The surface covered by this binder, on the ATP synthase epsilon chain from Alphaproteobacteria, is a stretch of β-strands with exposed hydrophobic side chains, bordered by acidic loops. The binder, a 76-residue miniprotein, laid its first helix across it. Every structure and binding effect described here was computed, not measured.

Target sequence: MTANIDLKIYMPEKLVLSQKVYRVVLPADDMPLTVIQGRAPTLMALDMGAVKILDERGEATEEWLISGGSADIREDACTILTEAAFAKKELSLEKARALNEEFANPFYEWLISYFEKENGKK

Starting binder: QPVTYEDLSPEERREYLRKLTKVIREINRKYPGPVNMRVELEPRERNPGDIVVFPITFELPDGSERTVRIRIPRRR

Computed backbone of the complex, before any changes:
């Protein structure tokens, strides 16, 4: 099945992701997981958390860690505005700690906690 | 010439996004159902110590509209 949701993630500085995806799961405020496939258009507030890009099998192929923000959801598009976003594959516990040492904030503290949990599961 | 979102610095845009997200979160909590938005007008003018105003209208699930004015102080 061809990926047909146009996913964009914007930071104030720049567009950081523009990719066609099969499905995306959002860290929505009330529900931690939202699956988007041909849904009615809406705006949704997001919490700190993972944006998960899924393939047809339901496997997460990429994850993006965001500081919260909003999503503009359309039938064939999802546009995320966030203050900070990192590709999970480019971070680690060590890098999250380094970010928090340079300038501590709740998102970097959340990143440390997130990676501590990920490492403890393995 | 009116100031647009694209004319803002990254720090000013960050403040805009914080304020916008807060409004969307409030609306999501109050109104179950689909919400859409449009920016009504370009910001009008700058003065010394300028505040740029972005009027945004939300189309709520009950068919009503709510306009919010997001105010952003320009950075030096």
């Amino acid at each position: 099945m061809t990926a047909n949701i146009d996913l964009k993630i914007y930071m104030p500085e720049k567009l950081v992701l523009s990719q066609k995806v099969y499905r995306v799961v959002l860290p929505a405020d009330d529900m931690p997981l939202t699956v988007i496939q041909g849904r009615a258009p809406t705006l949704m507030a997001l919490d700190m958390g993972a944006v998960k890009i899924l393939d047809e099998r339901g496997e997460a192929t990429e994850e993006w860690l965001i500081s919260g923000g909003s999503a503009d959801i359309r039938e064939d598009a999802c546009t995320i505005l966030t203050e900070a976003a990192f590709a999970k594959k480019e971070l680690s516990l060590e890098k999250a700690r380094a970010l928090n040492e340079e300038f501590a904030n709740p998102f970097y503290e959340w990143l440390i906690s997130y990676f501590e949990k990920e490492n403890g599961k393995k | 010439q009116p100031v647009t979102y694209e004319d803002l610095s990254p720090e000013e845009r960050r403040e805009y996004l914080r304020k916008l997200t807060k409004v969307i979160r409030e609306i999501n909590r109050k109104y179950p159902g689909p919400v859409n938005m449009r920016v009504e007008l370009e910001p009008r003018e700058r003065n010394p110590g300028d505040i740029v105003v972005f009027p945004i209208t939300f189309e709520l699930p009950d068919g009503s509209e709510r306009t919010v004015r997001i105010r952003i102080p320009r950075r030096r």

At the start, the helix's Leu17 and Ile24 rested on the strands, while its arginines reached the target's Glu13, Asp29, Asp47 and Glu83. Each mutant was built on the working design, the best so far, and its changes were kept only if it ranked higher.

## Mutant 1: L41F

The L41F variant showed essentially unchanged predicted binding. This binder loop position made no steady contact with the target as either leucine or phenylalanine, so the ring apparently had nothing to engage.

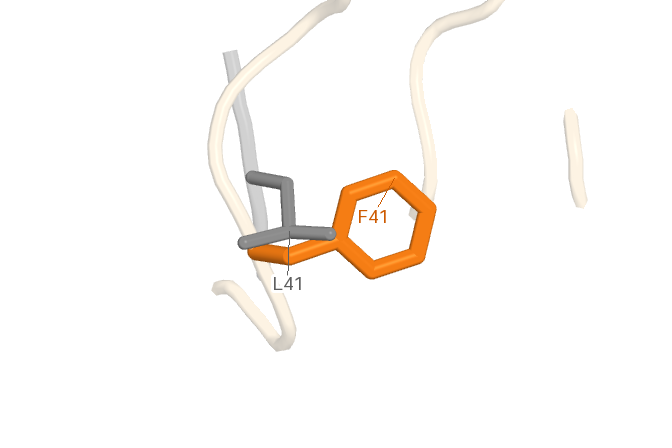
L41F, with the old binder overlaid on the new pose, the old side chain gray and the new one orange; target residues, blue in these close-ups, are too distant to appear. Dashes in these pictures mark polar contacts in a single prediction; the text follows the consensus of the predictions, so the two can differ.

## Mutant 2: P10N and R25L

Consider P10N with R25L, both in the helix: predicted affinity fell. Asn10 lay against the target's Glu13 as proline had. Leu25 still touched the target's Ala45 but gave up arginine's salt bridges to Asp29 and Asp47 and its hydrogen bond to the Leu46 backbone. The binder's Arg14 also lost its salt bridge to Glu83. The missing charge at 25 was the likelier cause, though it was not tested alone.

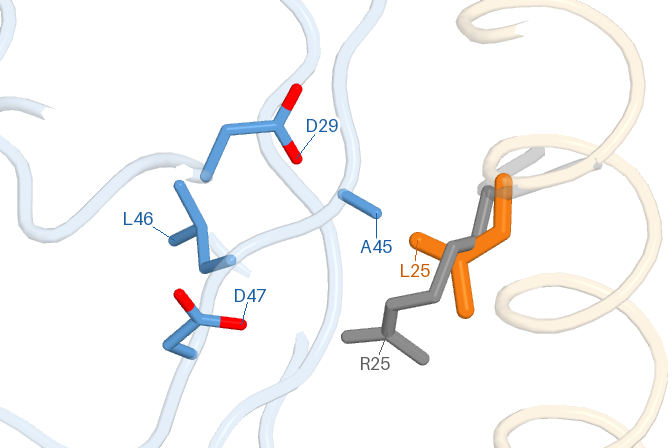
R25L beside the target's Asp29, Ala45, Leu46 and Asp47.

## Mutant 3: R29H

After R29H, predicted affinity was about the same. The helix's Arg29 had formed a salt bridge with the target's Asp29, while histidine made no lasting contact. That pairing seemed dispensable, perhaps because the binder's Arg25 also reached this aspartate.

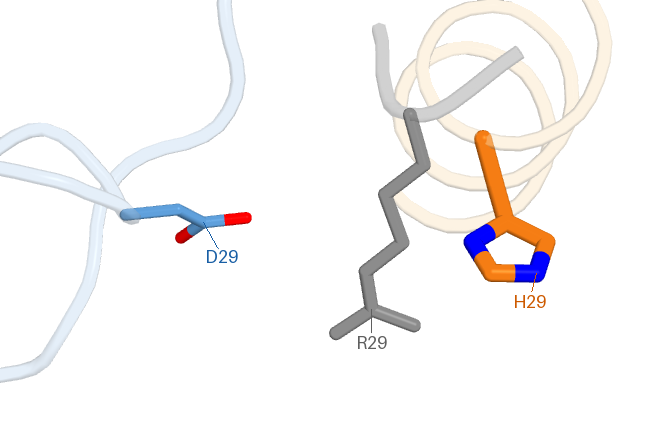
R29H near the target's Asp29.

## Mutant 4: L17E and R18N

Versus the working design, L17E with R18N was predicted to bind far worse, and could not be placed reliably on the target. In the helix, Leu17 had rested on the target's Leu81 and Thr82, and Arg18 had paired with Glu83. A charge on a hydrophobic patch or the removal of a salt bridge could each have been responsible.

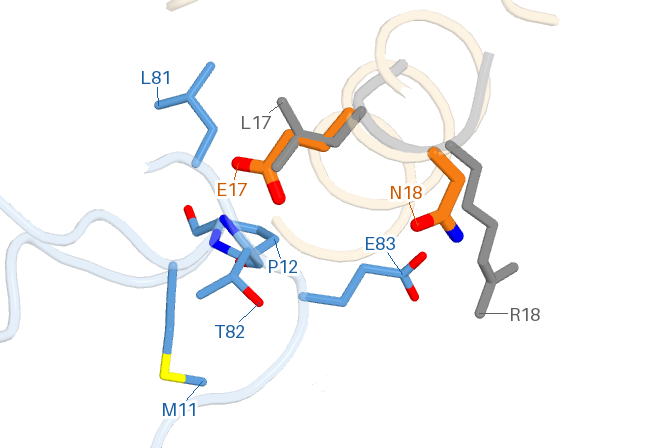
L17E and R18N, overlaid on the earlier pose, near the target's Pro12, Leu81, Thr82 and Glu83.

## Mutant 5: R14F

The modelled complex with R14F was about as tight as that of the working design. Phenylalanine kept this helix position's packing against the target's Pro12 and Glu83, but lost the salt bridges to Glu13 and Glu83 and a hydrogen bond to the Glu83 backbone. The binder's Pro34 also settled against Met44. Packing apparently sufficed without the positive charge.

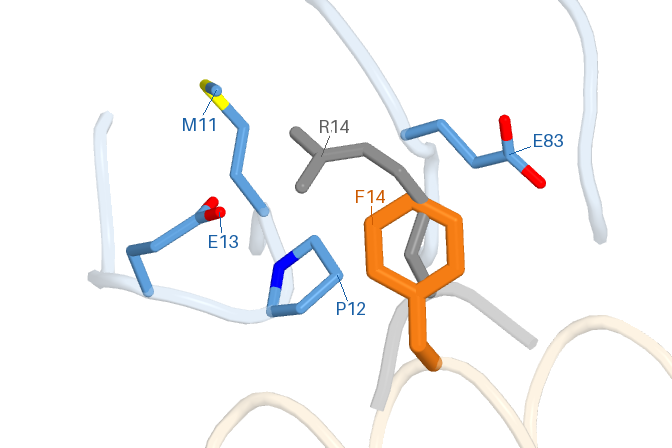
R14F among the target's Met11, Pro12, Glu13 and Glu83.

## Mutant 6: R13I and N28L

Swapping in R13I and N28L gave a much weaker predicted binder with no trustworthy bound structure. Both helix residues had hydrogen-bonded to the target's backbone, Arg13 at Pro12 and Asn28 at Leu43 and Ala45. Hydrocarbon side chains cannot make such bonds, which may explain the drop, though either change could have dominated.

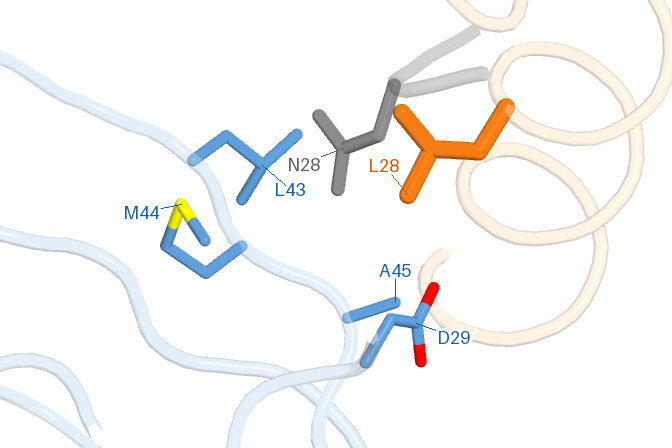
N28L beside the target's Asp29, Leu43, Met44 and Ala45.

## Mutant 7: P10L and R25F

The P10L and R25F variant showed sharply reduced predicted binding, and its placement was too uncertain to read contacts from. Phenylalanine could not have reproduced Arg25's salt bridges to the target's Asp29 and Asp47. Its bulk, or the leucine introduced near the target's Glu13, may have added to the cost.

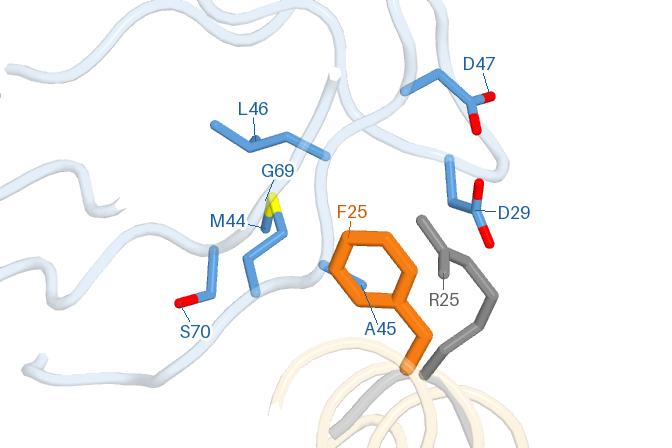
R25F, overlaid on the earlier pose, near the target's Asp29, Ala45, Leu46 and Asp47.

## Mutant 8: R14E

Consider R14E: predicted affinity dropped steeply, and no dependable binding mode emerged. Since neutral phenylalanine had been tolerated here, losing arginine was probably not the problem. More likely, the new carboxylate was repelled by the target's Glu13 and Glu83.

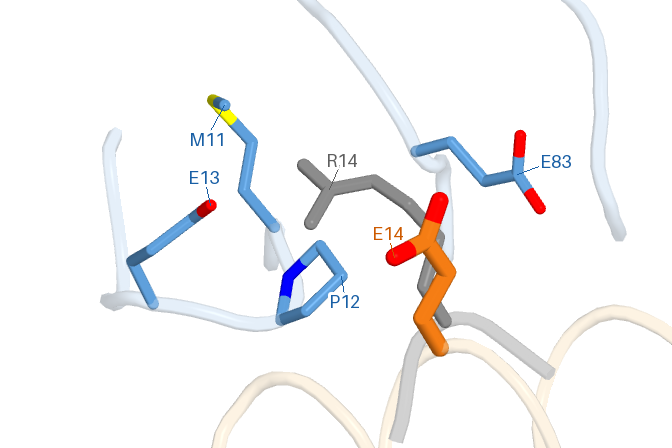
R14E among the target's Met11, Pro12, Glu13 and Glu83.

## Mutant 9: R13K and R25L

After R13K and R25L, predicted affinity was lower. Lys13 stayed against the target's Pro12 but lost the hydrogen bond to its backbone. Leu25 touched the target's Asp29 and Ala45 without arginine's polar interactions, and the binder's Arg14 again lost its salt bridge to Glu83. Every replacement of Arg25 had fared worse, although always alongside another change.

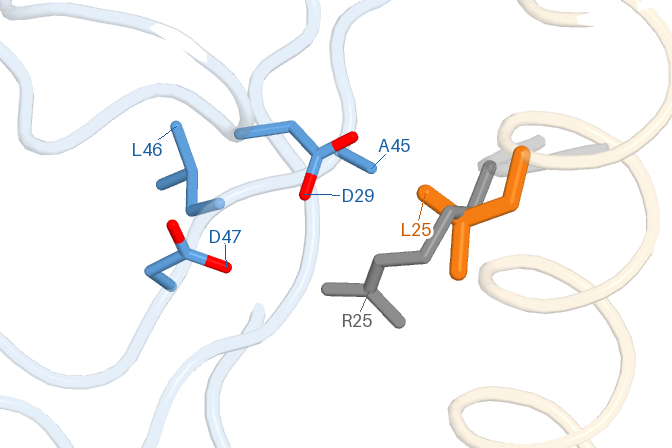
R25L beside the target's Asp29, Ala45, Leu46 and Asp47.

## Mutant 10: T21V and V35E

Versus the working design, T21V with V35E was predicted to bind better. In the helix, Val21 sat on the target's Gly69 as threonine had, with a methyl replacing the hydroxyl, which plausibly suited a spot with no side chain to bond to. In the binder's loop, Glu35 formed a salt bridge with the target's Arg39, in place of Val35's backbone hydrogen bonds to Thr42 and Leu43.

The binder's Leu17 also reached Gly69, and its Val39 backbone bonded to Arg74. Neither change could be credited separately, and both entered the working design.

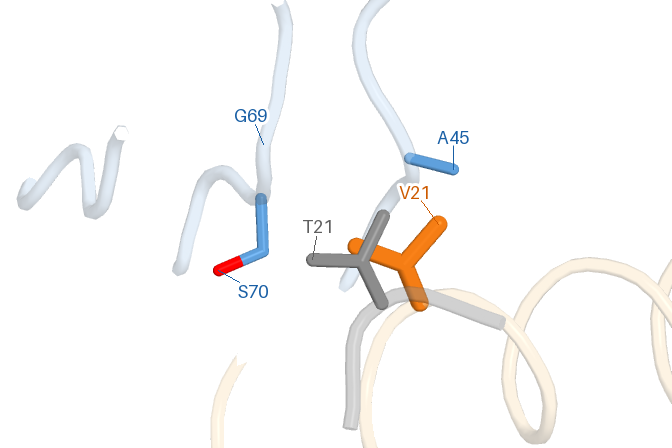
T21V beside the target's Ala45, Gly69 and Ser70.

## Mutant 11: E6K and E40Q

With E6K and E40Q, the modelled complex was about as tight as before. Glu6, in a binder loop, had only grazed the target's Tyr10, and lysine made no steady contact. Strand position 40 stayed clear of the target either way. The salt bridges from the binder's Arg14 to Glu83 and Glu35 to Arg39 disappeared at little apparent cost.

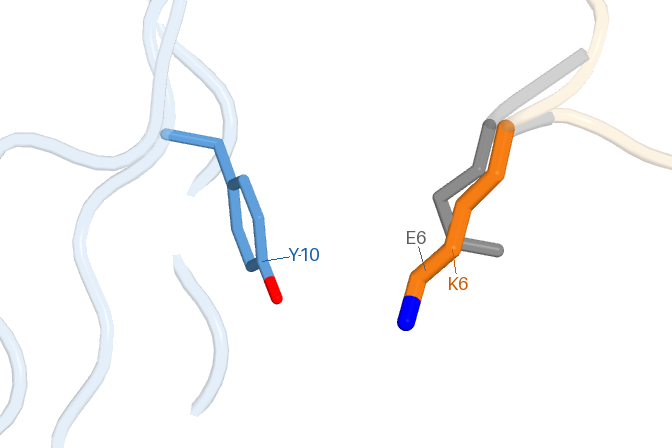
E6K near the target's Tyr10.

## Mutant 12: R38T

Swapping in R38T made a stronger predicted binder, which became the working design. On the binder's first strand, Arg38 had merely brushed the target's Pro41, whereas threonine nestled against Arg74. The binder's neighboring Met37 gained a backbone-to-backbone hydrogen bond with Leu43.

A short, uncharged, β-branched residue may have seated the strand better. The gain came despite the binder losing its links from Arg25 to the Leu46 backbone, Glu35 to Arg39, and Val39 to Arg74.

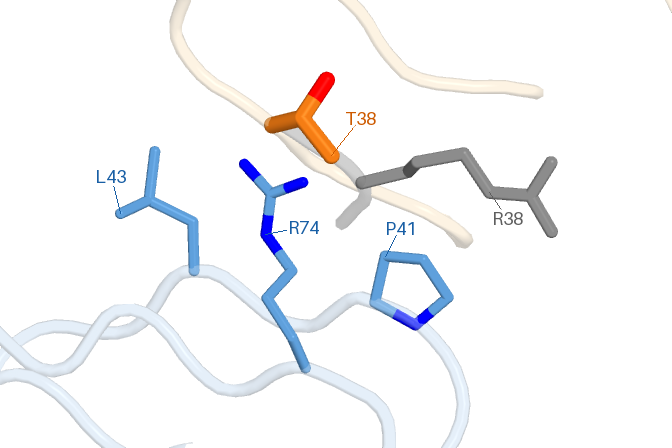
R38T beside the target's Pro41, Leu43 and Arg74.

## Mutant 13: T38E

The T38E variant showed greatly reduced predicted binding. Despite its opposite charge, glutamate formed no steady contact with the target's Arg74, and the binder's distant Arg14 let go of Glu83. Both long, charged residues had done worse than threonine here, suggesting that fit mattered more than charge pairing.

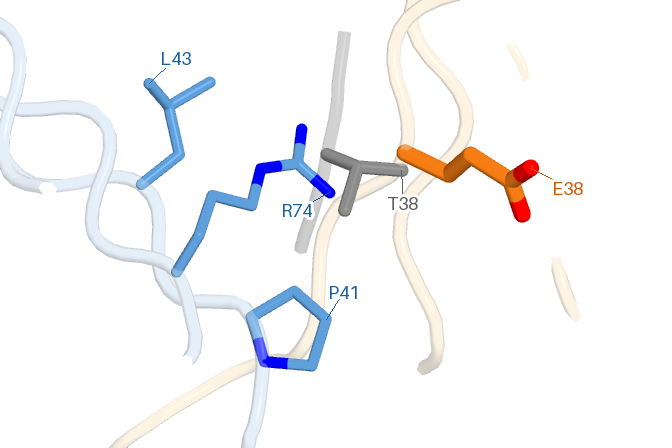
T38E near the target's Pro41, Leu43 and Arg74.

## Mutant 14: R14Y

Consider R14Y: predicted affinity hardly moved. Tyrosine lay against the target's Glu83 but lost the salt bridge and the contact with Pro12. The binder's Pro10 also left Pro12, while Arg25 regained its bond to the Leu46 backbone. As with phenylalanine, a neutral ring seemed an adequate substitute.

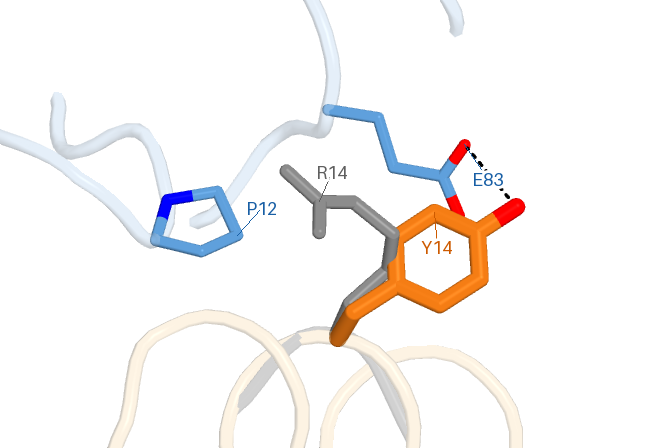
R14Y near the target's Pro12 and Glu83.

## Mutant 15: L17F and M37Y

After L17F and M37Y, predicted affinity was far lower. Phe17 kept the target's Leu81 and Thr82 but traded Gly69 for Met11 and Pro12, and the binder's Tyr16 came off Leu81. Tyr37 only skimmed the target's Leu43, losing methionine's packing and backbone hydrogen bond. Arg25 recovered its bond to Leu46, but one or both rings were probably too bulky.

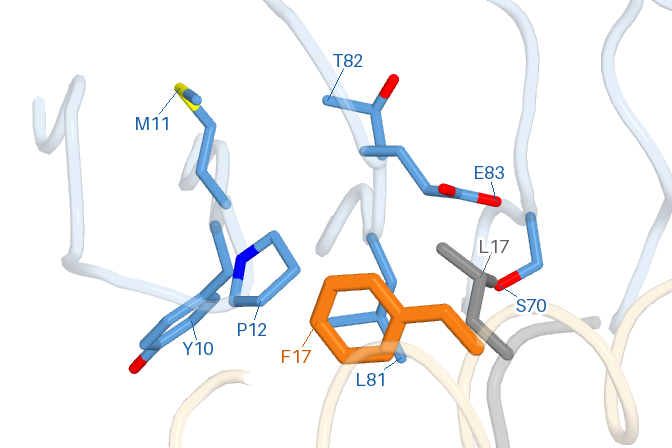
L17F among the target's Met11, Pro12, Leu81 and Thr82.

## Mutant 16: Y16H and V39I

Versus the working design, Y16H with V39I was predicted to bind about equally well. His16 gave up the helix contact that tyrosine had made with the target's Leu81. On the binder's strand, Ile39 stayed on Leu43 and gained a backbone hydrogen bond to Arg74, while Thr38 reached Pro41. The changes may have offset each other, or each mattered little.

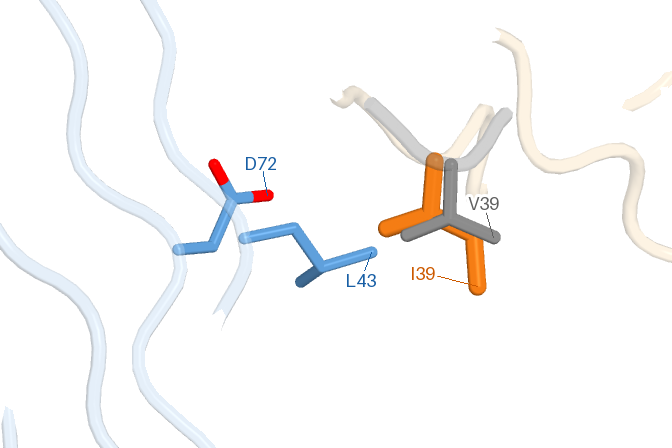
V39I beside the target's Leu43 and Asp72.

## Mutant 17: R18D and L20Y

The modelled complex with R18D and L20Y, both in the helix, was much looser. Asp18 lost arginine's packing and salt bridge with the target's Glu83. Tyr20 kept leucine's contact with Ser70, added Leu43 and bonded to the Ala71 backbone, while the binder's Met37 shifted its backbone bond from Leu43 to Pro41. Repulsion from Glu83 was a plausible cause, though the larger tyrosine may also have disturbed the fit.

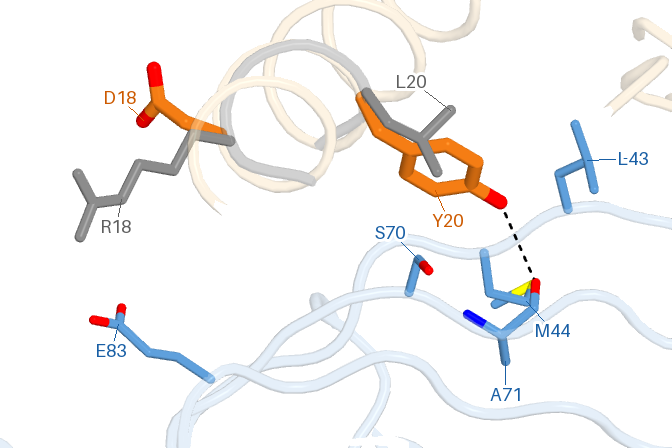
L20Y and R18D near the target's Leu43, Ser70, Ala71 and Glu83.

## What this target wants

The best design was mutant 12, carrying T21V, V35E and R38T. It was predicted to bind far better than the starting binder, with a confidently modelled interface.

Final binder: QPVTYEDLSPEERREYLRKLVKVIREINRKYPGPENMTVELEPRERNPGDIVVFPITFELPDGSERTVRIRIPRRR

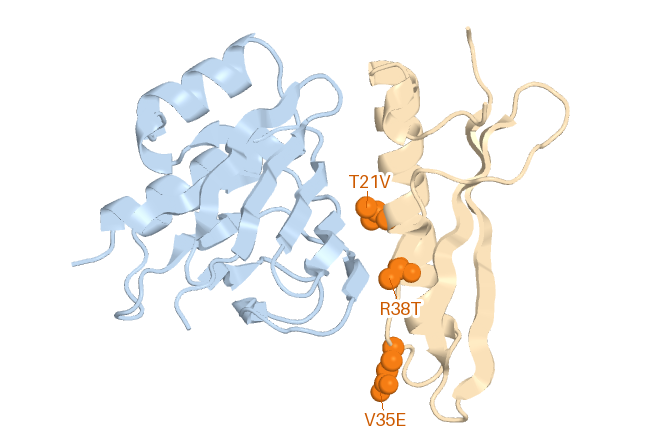
The final complex, with the target pale blue, the binder pale orange and the side chains changed from the start as orange spheres.

The predictions favored a center of modestly sized hydrophobic side chains. The binder's Leu17, Leu20 and Val21 covered the target's Gly69, Ser70, Leu81 and Thr82, while Ile24, Met37 and Val39 gathered around Leu43. Beside them, a small, neutral Thr38 suited the target's Arg74.

Around that center, they favored keeping the binder's Arg18 for Glu83, Arg25 for Asp29 and Asp47, and Arg13 for the Pro12 backbone, although these arginines were only ever replaced in paired changes. Binder position 14 accepted arginine or an aromatic ring, and positions 6, 29, 40 and 41 tolerated the replacements tried.

The clearest things to avoid were glutamates at binder positions 14 and 38. On the evidence of paired changes, the predictions also disfavored acids at 17 or 18, rings at 17, 20, 25 or 37, and hydrophobic replacements for the backbone-bonding side chains at 13 and 28.